Minibinder variants against a Thermococcaceae PadR family regulator

The target is a PadR family transcriptional regulator from Thermococcaceae, possibly a single domain of the full protein. Its site is built mainly from helices and neighboring loops, with a mix of hydrophobic, polar and basic side chains.

Target sequence: MEELSPALVVLLFLEDFARENPSIRKGAKYFEWQKRYDGYDVAYSIVGATLAELIHEGYIELESKKKLFRKSIIFTRKRLIPKKYGILGRGLNSISEYTPTPLHSALFLVFPVSRFPAAFLGTYIIEKELKDEEPEKLRSNPEVVKYKEKLKALLEEFKEGNPELWSGIKKEIDKACQLVRGKQGYTLYSPLDMLEEKKK

The binder is a helical minibinder of 74 residues, starting from this sequence: MTLKEEIDKMQRQMLKQIDKELPNNEEAQKLKKEIEALRKDIKGGMPAEEALKKFQKIKFKFADIVSKHLEENQ

The two are predicted to dock like this:
Amino acid sequence: MEELSPALVVLLFLEDFARENPSIRKGAKYFEWQKRYDGYDVAYSIVGATLAELIHEGYIELESKKKLFRKSIIFTRKRLIPKKYGILGRGLNSISEYTPTPLHSALFLVFPVSRFPAAFLGTYIIEKELKDEEPEKLRSNPEVVKYKEKLKALLEEFKEGNPELWSGIKKEIDKACQLVRGKQGYTLYSPLDMLEEKKK
Amino acid sequence: MTLKEEIDKMQRQMLKQIDKELPNNEEAQKLKKEIEALRKDIKGGMPAEEALKKFQKIKFKFADIVSKHLEENQ
């Protein structure tokens, strides 16, 4: 009965959502998966699957707007996003209802972005949402697998039906990551430091 | 727009939302003080990497507070 977020499901089944790197390390633990899979594919799939399901279920709207020589993606939250969507959904709930917001700003405000987007997003989601659950137990759960197949199909349908929007989402994620990397150089930001609220 | 400027923009939006929607929420009022303190430190020359690190913590606290409030009033 416990519902898993789209973000966590993508992380549990990265083989279905991201290209593998050629130098795969066998038996890698969850924190080693950042080297196994393409980091941009992981980030795009986590964010993309979350947004695609939220659109499908009517919680948000994304709109591509042209203004002279620029395209932008406008995010609008239409309804309270349920607890199912985890930490990313809670972050999006912090944007006022029916308040059009550039997706770049929404992503920067609510998502932990970094120079290494897969590592940061994945570690953060695992720490906050997986908690003490065993990944292999979840991966073999039939209901989780069934939902993963629905989510994969939903994301693929979104990409096919909305190619310009999908391209724009990827660009907004890239912008958010580049803002962090920009003239400040390499970020020393660690997702684990952000998640630890007690003494070491 | 620089990283510090983006952070400040978001912090101003948070303060406005707290005042409008959460004036009697004790957790939100406590966070408001944290936001104001961070804004001062950033204007005082805090390095951008440190500013981002501290702002990430604030935004997740804010998201949690707002989400709880919306659930209770729905």
């Amino acid at each position: 009965m416990e519902e898993l977020s789209p973000a966590l499901v993508v992380l549990l089944f990265l083989e279905d959502f991201a290209r593998e790197n050629p130098s795969i390390r066998k038996g890698a633990k969850y924190f080693e998966w950042q080297k196994r899979y393409d980091g941009y594919d992981v980030a795009y799939s986590i964010v993309g699957a979350t947004l695609a399901e939220l659109i499908h279920e009517g919680y948000i709207e994304l709109e591509s707007k042209k203004k002279l020589f620029r395209k932008s993606i406008i995010f609008t939250r239409k309804r309270l996003i349920p607890k199912k969507y985890g930490i990313l959904g809670r972050g999006l709930n912090s944007i006022s209802e029916y308040t059009p917001t550039p997706l770049h700003s929404a992503l920067f405000l609510v998502f932990p972005v970094s120079r290494f987007p897969a590592a940061f997003l994945g570690t953060y989601i695992i720490e906050k949402e997986l908690k003490d659950e065993e990944p292999e137990k979840l991966r073999s759960n039939p209901e989780v697998v069934k939902y993963k197949e629905k989510l994969k199909a939903l994301l693929e349908e979104f990409k096919e039906g909305n190619p310009e929007l999908w391209s724009g989402i990827k660009k907004e994620i890239d912008k958010a990551c580049q803002l962090v990397r920009g003239k400040q150089g390499y970020t020393l930001y660690s997702p684990l430091d952000m998640l630890e609220e007690k003494k070491k | 727009m620089t990283l510090k400027e983006e952070i400040d923009k978001m912090q101003r939006q948070m303060l406005k939302q707290i005042d409008k929607e959460l004036p009697n929420n004790e957790e939100a009022q406590k966070l408001k003080k944290e936001i104001e303190a961070l804004r001062k430190d950033i204007k005082g020359g805090m390095p951008a990497e440190e500013a981002l690190k501290k702002f990430q913590k604030i935004k997740f606290k804010f998201a949690d507070i707002v989400s709880k409030h919306l659930e209770e009033n729905q």

All structures and binding effects described here come from computation, not from measurement. Each variant is made from the best design so far, called the working design, and compared with it.

The first variant combines K53W, Q56I and L70V in binder helix 3. The starting design has no reliable placement on the target, so the old residues have no assignable partners. The combination is computed to be unfavorable and is dropped. Its placement is also uncertain, so contacts cannot explain the loss.

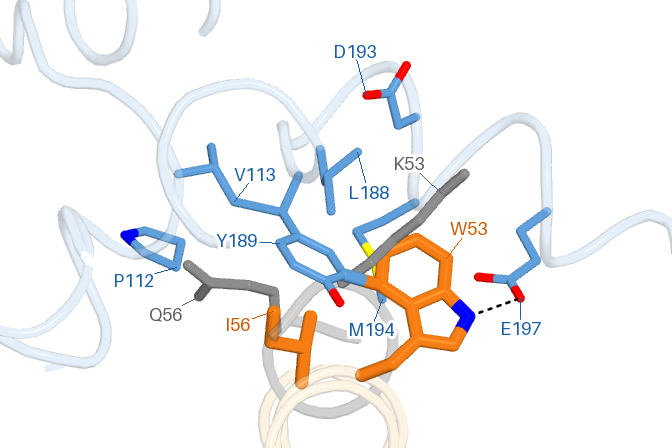
Q56I and K53W with target residues including Pro112, Val113 and Tyr189; in close-ups, old side chains are gray, new ones orange and target residues blue. Dashes in these pictures mark polar contacts in a single prediction; only those that persist from model to model count as bonds in the text.

F60L replaces an aromatic ring in helix 3, its partners unknown, with a smaller aliphatic side chain. Predicted binding is about the same, and the binder still lacks a settled position. Phe60 stays.

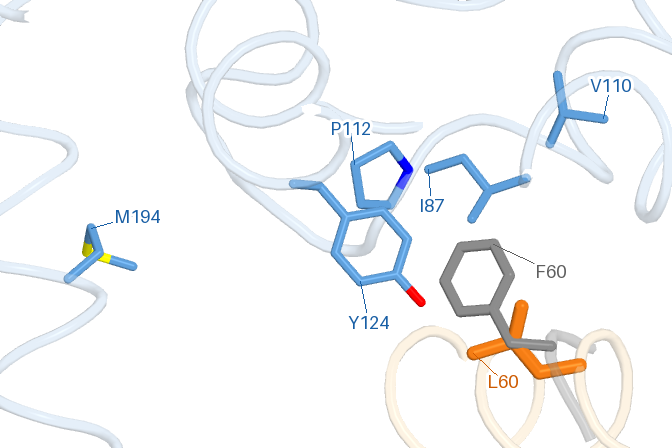
F60L with target residues including Val110, Pro112 and Tyr124.

L3M in helix 1 comes with Q56I and F60Q in helix 3, again without known contacts for the old residues. Together they make little computed difference and are not kept. The placement remains unresolved, and opposing effects could be hidden within the set.

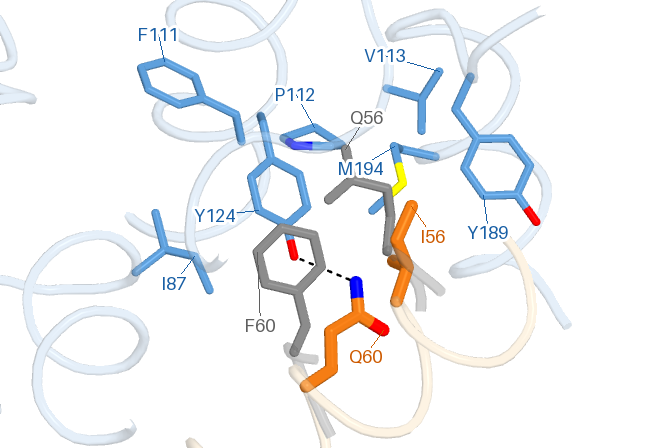
Q56I and F60Q with target residues including Phe111, Pro112, Val113 and Tyr124.

F62Y adds a hydroxyl to another ring in helix 3. The variant is expected to bind much as the working design does. It yields no dependable interface to interpret, and Phe62 is retained.

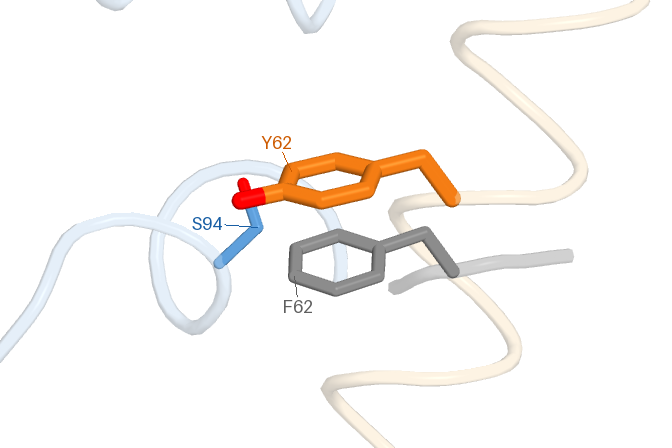
F62Y with target Ser94.

K9R in helix 1 preserves a positive charge, while K57D and K59E in helix 3 reverse two others. This variant is expected to be a weaker binder and is set aside. The charge reversals are the larger chemical change, but without a trustworthy placement or separate variants, the cause stays open.

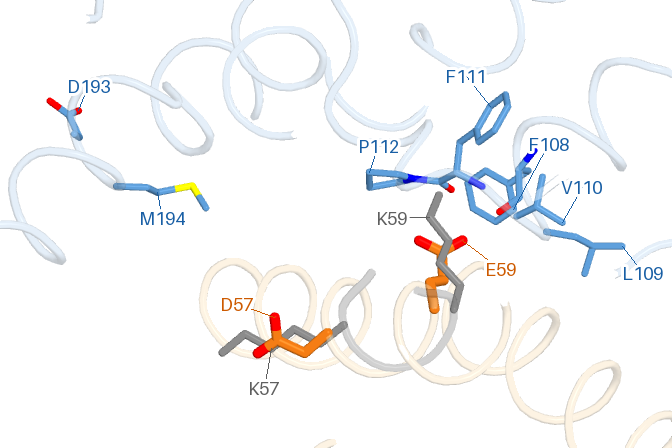
K59E and K57D with target Phe108 through Pro112, Asp193 and Met194.

A63S adds a hydroxyl to a small helix 3 residue with no established partners. The edit is computed to be strongly favorable and enters the working design. The binder now has a defined position, with its Ser63 just grazing target Arg90, Gly91 and Ser94. A small polar side chain may suit this close approach to a target helix, though such light contact does not fully explain so large a gain.

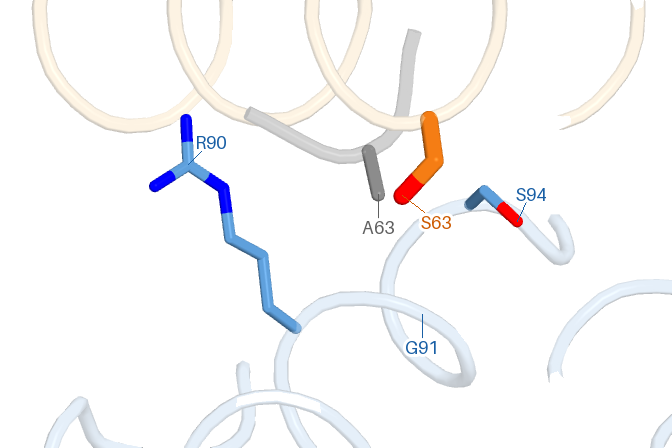
A63S with target Arg90, Gly91 and Ser94.

S67N lies one turn farther along helix 3, where the serine hydrogen-bonds to target Arg90 and rests against it. The result is expected to be a much stronger binder, and the edit is carried forward. Binder Asn67 still lies against Arg90 and hydrogen-bonds to both its backbone and target Asn93. Binder Glu71 also gains a salt bridge to Arg90. The longer amide, able to donate and accept hydrogen bonds, probably links partners that serine cannot span.

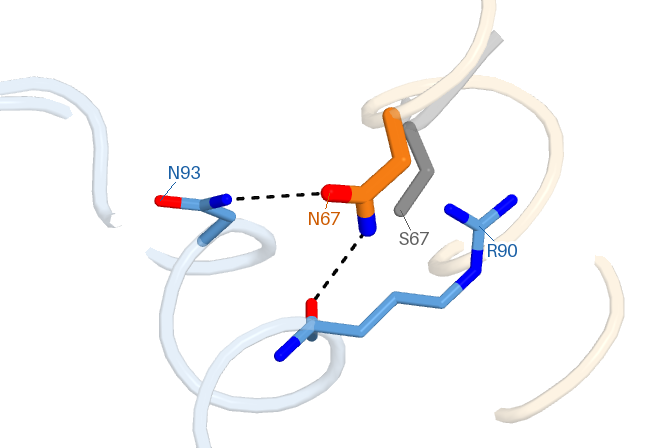
S67N with target Arg90 and Asn93.

N24D puts a negative charge in a binder loop, at a residue with no lasting target contact. The computed effect is neutral, so Asn24 stays. The aspartate finds no partner either, consistent with a position outside the interface.

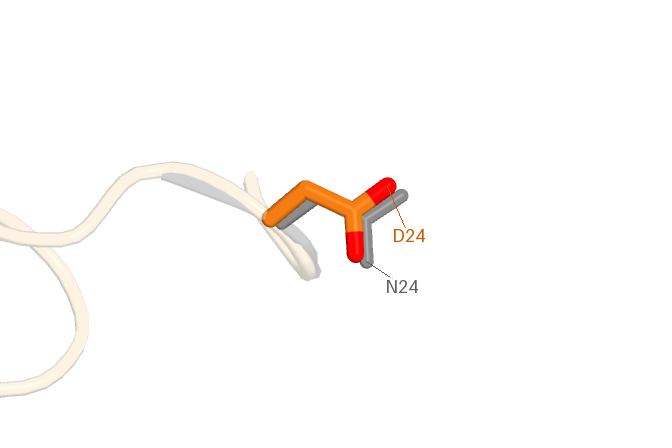
N24D, with no target residue near enough to draw.

F60W, F62T and D64E all fall in helix 3. Binder Phe60 rests on target Pro112 and binder Phe62 on target Ser94, while Asp64 has no steady partner at this stage. The set is computed to be unfavorable and is not adopted. The tryptophan reaches target Phe111 and Tyr124 as well as Pro112, the threonine only brushes Ser94, and the glutamate remains unengaged. Binder Val66 loses its hold on Ser94, and binder Gln17 trades hydrogen bonds to target Ser94 and Ser96 for one to the Asn93 backbone and packing against Ser94. Looser helix 3 packing around Ser94 may outweigh the tryptophan's wider reach, but no edit is isolated.

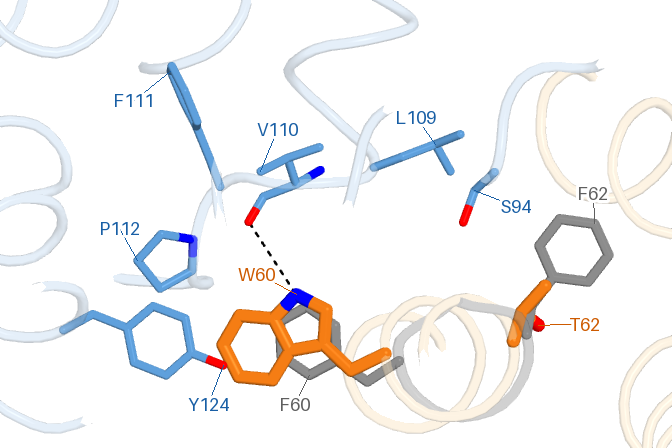
F60W and F62T with target residues including Ser94, Phe111, Pro112 and Tyr124.

The next variant joins Q17R in helix 1 with L52M and K61I in helix 3. Binder Gln17 hydrogen-bonds to target Ser96 and the Ser94 backbone, Leu52 sits against target Phe108, Val113 and Val180, and Lys61 makes no stable contact. Weaker binding is expected, and the working design stands. The methionine keeps the leucine's partners and adds target Gly182, while the isoleucine stays free. The arginine bonds to the backbone of target Asn93 and Ser94 but comes close to target Arg77, and binder Glu21 loses its hydrogen bond to Ser96. Charge repulsion and that lost bond are plausible costs, although the three edits cannot be separated.

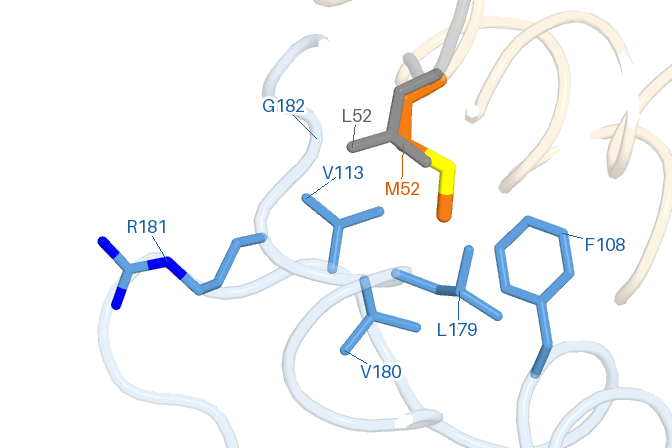
L52M with target residues including Phe108, Val113, Val180 and Gly182.

K9Y, M10L and K20R run along helix 1. Binder Lys9 only skims target Pro102 and Ser105, Met10 lies against target Ser105, Phe108 and Leu109, and Lys20 has no regular partner. This combination is computed to be favorable, and all three edits join the working design. The tyrosine settles against Pro102, the leucine keeps the methionine's contacts, and the arginine lightly meets target Tyr98 and Thr99. Binder Leu3 gains contact with target Phe108 and binder Gln13 with Thr99, although binder Gln17 loses its bond to Ser96. An aromatic ring against proline and a less flexible hydrophobic side chain could both help, but the credit belongs to the group.

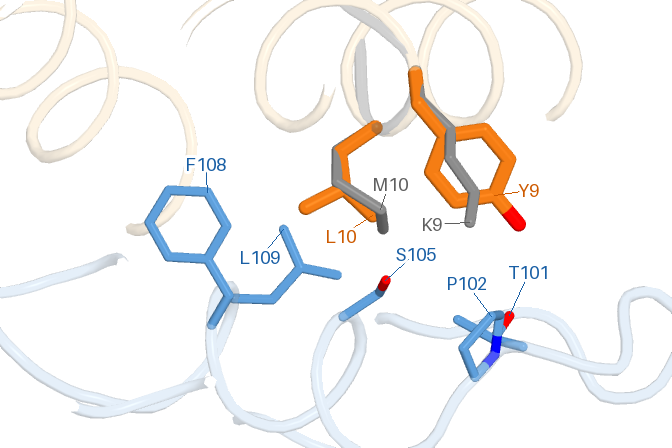
M10L and K9Y with target Thr101, Pro102, Ser105, Phe108 and Leu109.

E21G removes a helix 1 side chain that hydrogen-bonds to target Ser96. The variant is expected to be a far weaker binder, so Glu21 remains. Glycine makes no steady contact, and although binder Gln17 regains its bond to Ser96, binder Gln13 loses target Thr99 and Thr101. The missing carboxylate and glycine's low helix propensity probably loosen this polar stretch.

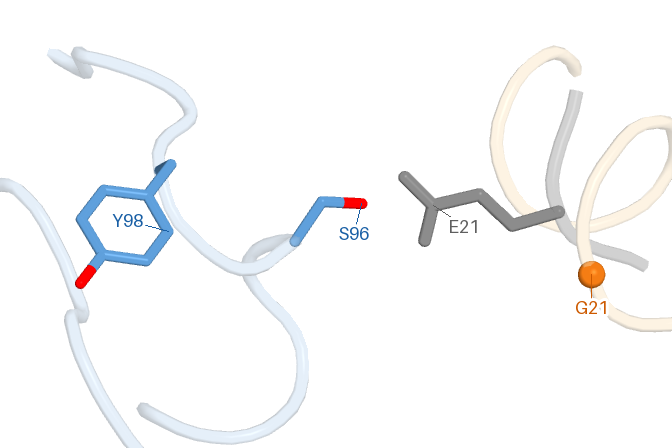
E21G with target Ser96 and Tyr98.

E6P sits early in helix 1, where the glutamate hydrogen-bonds to target Ser105 and lies along Phe108 and Leu179. It is computed to be highly unfavorable and is discarded. Proline keeps both hydrophobic contacts but loses the hydrogen bond, and binder Gln13 again parts from target Thr99 and Thr101. Proline also lacks a backbone amide hydrogen, so distortion of the helix may add to the cost.

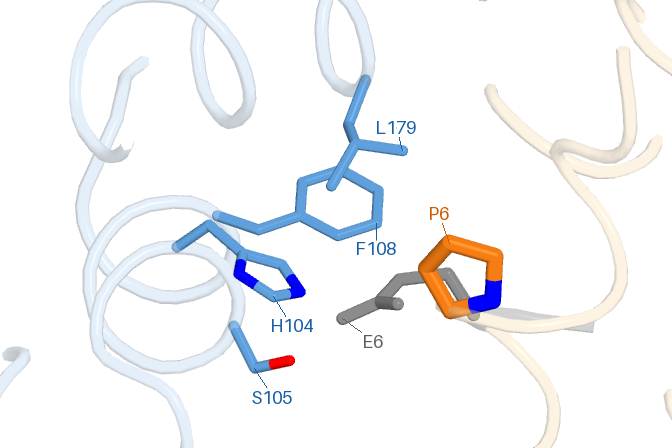
E6P with target His104, Ser105, Phe108 and Leu179.

L3V shortens a helix 1 residue that contacts target Phe108, Leu179 and Gly182. Expected binding hardly moves, and Leu3 is kept. Valine gives up Phe108, retains the other two and adds target Gln184. This end of the helix seems able to accommodate more than one hydrophobic shape.

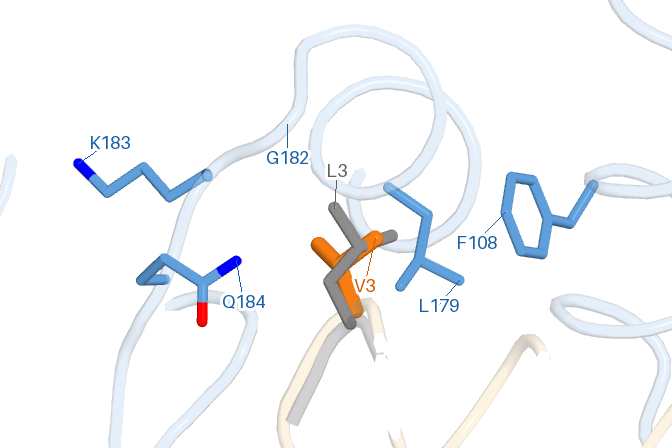
L3V with target residues including Phe108, Leu179, Gly182 and Gln184.

F55L changes a helix 3 ring that rests against target Phe108. A much weaker binder is expected, and the edit is left out. The leucine still touches Phe108, but binder Leu3 and Ile7 both lose it, and Leu3 also loses target Gly182. New contacts from binder Gln17 to Ser96 and binder Phe60 to Tyr124 do not compensate. The binder's ring likely organizes a hydrophobic cluster that brings both helices around Phe108.

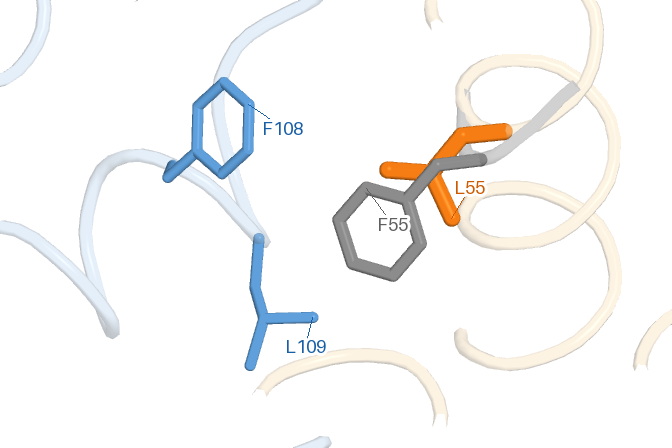
F55L with target Phe108 and Leu109.

The best design overall carries K9Y, M10L, K20R, A63S and S67N. It has a confidently modelled interface and is expected to be a far stronger binder than the start. Its sequence is: MTLKEEIDYLQRQMLKQIDRELPNNEEAQKLKKEIEALRKDIKGGMPAEEALKKFQKIKFKFSDIVNKHLEENQ

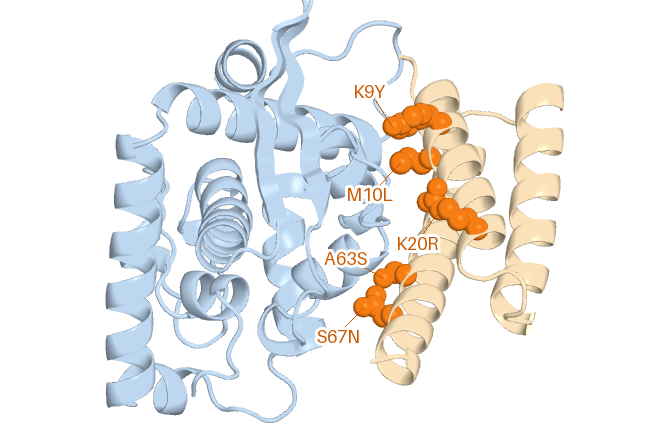
The whole final complex, with the target pale blue, the binder pale orange and side chains that differ from the start as orange spheres.

The predictions favor a binder whose helices 1 and 3 surround target Phe108 with hydrophobic side chains: an aromatic ring at position 55, supported by aliphatic residues at 3, 7, 10 and 52. Position 3 accepts leucine or valine. Nearby, binder Gln56 and Lys59 hydrogen-bond to the target backbone, Phe60 covers target Pro112, and Tyr9, favored as part of a group, covers target Pro102.

The largest predicted gains come from polar residues facing target Arg90 and Asn93: a small serine at binder position 63, which bonds to the Arg90 backbone in the final model, and an asparagine at 67, which reaches both residues. Binder Asp64 and Glu71 add salt bridges to Arg90, and Glu71 also pairs with target Lys83. Along helix 1, binder Glu6, Gln13, Gln17 and Glu21 supply hydrogen bonds to target Ser105, Thr101, Ser94 and Ser96, respectively.

The predictions argue most clearly against proline at binder position 6, glycine at 21 and leucine at 55. Less certainly, since the evidence comes from combined edits, they discourage a positive charge at 17 near target Arg77, a small residue at 62 and a charge reversal at 59.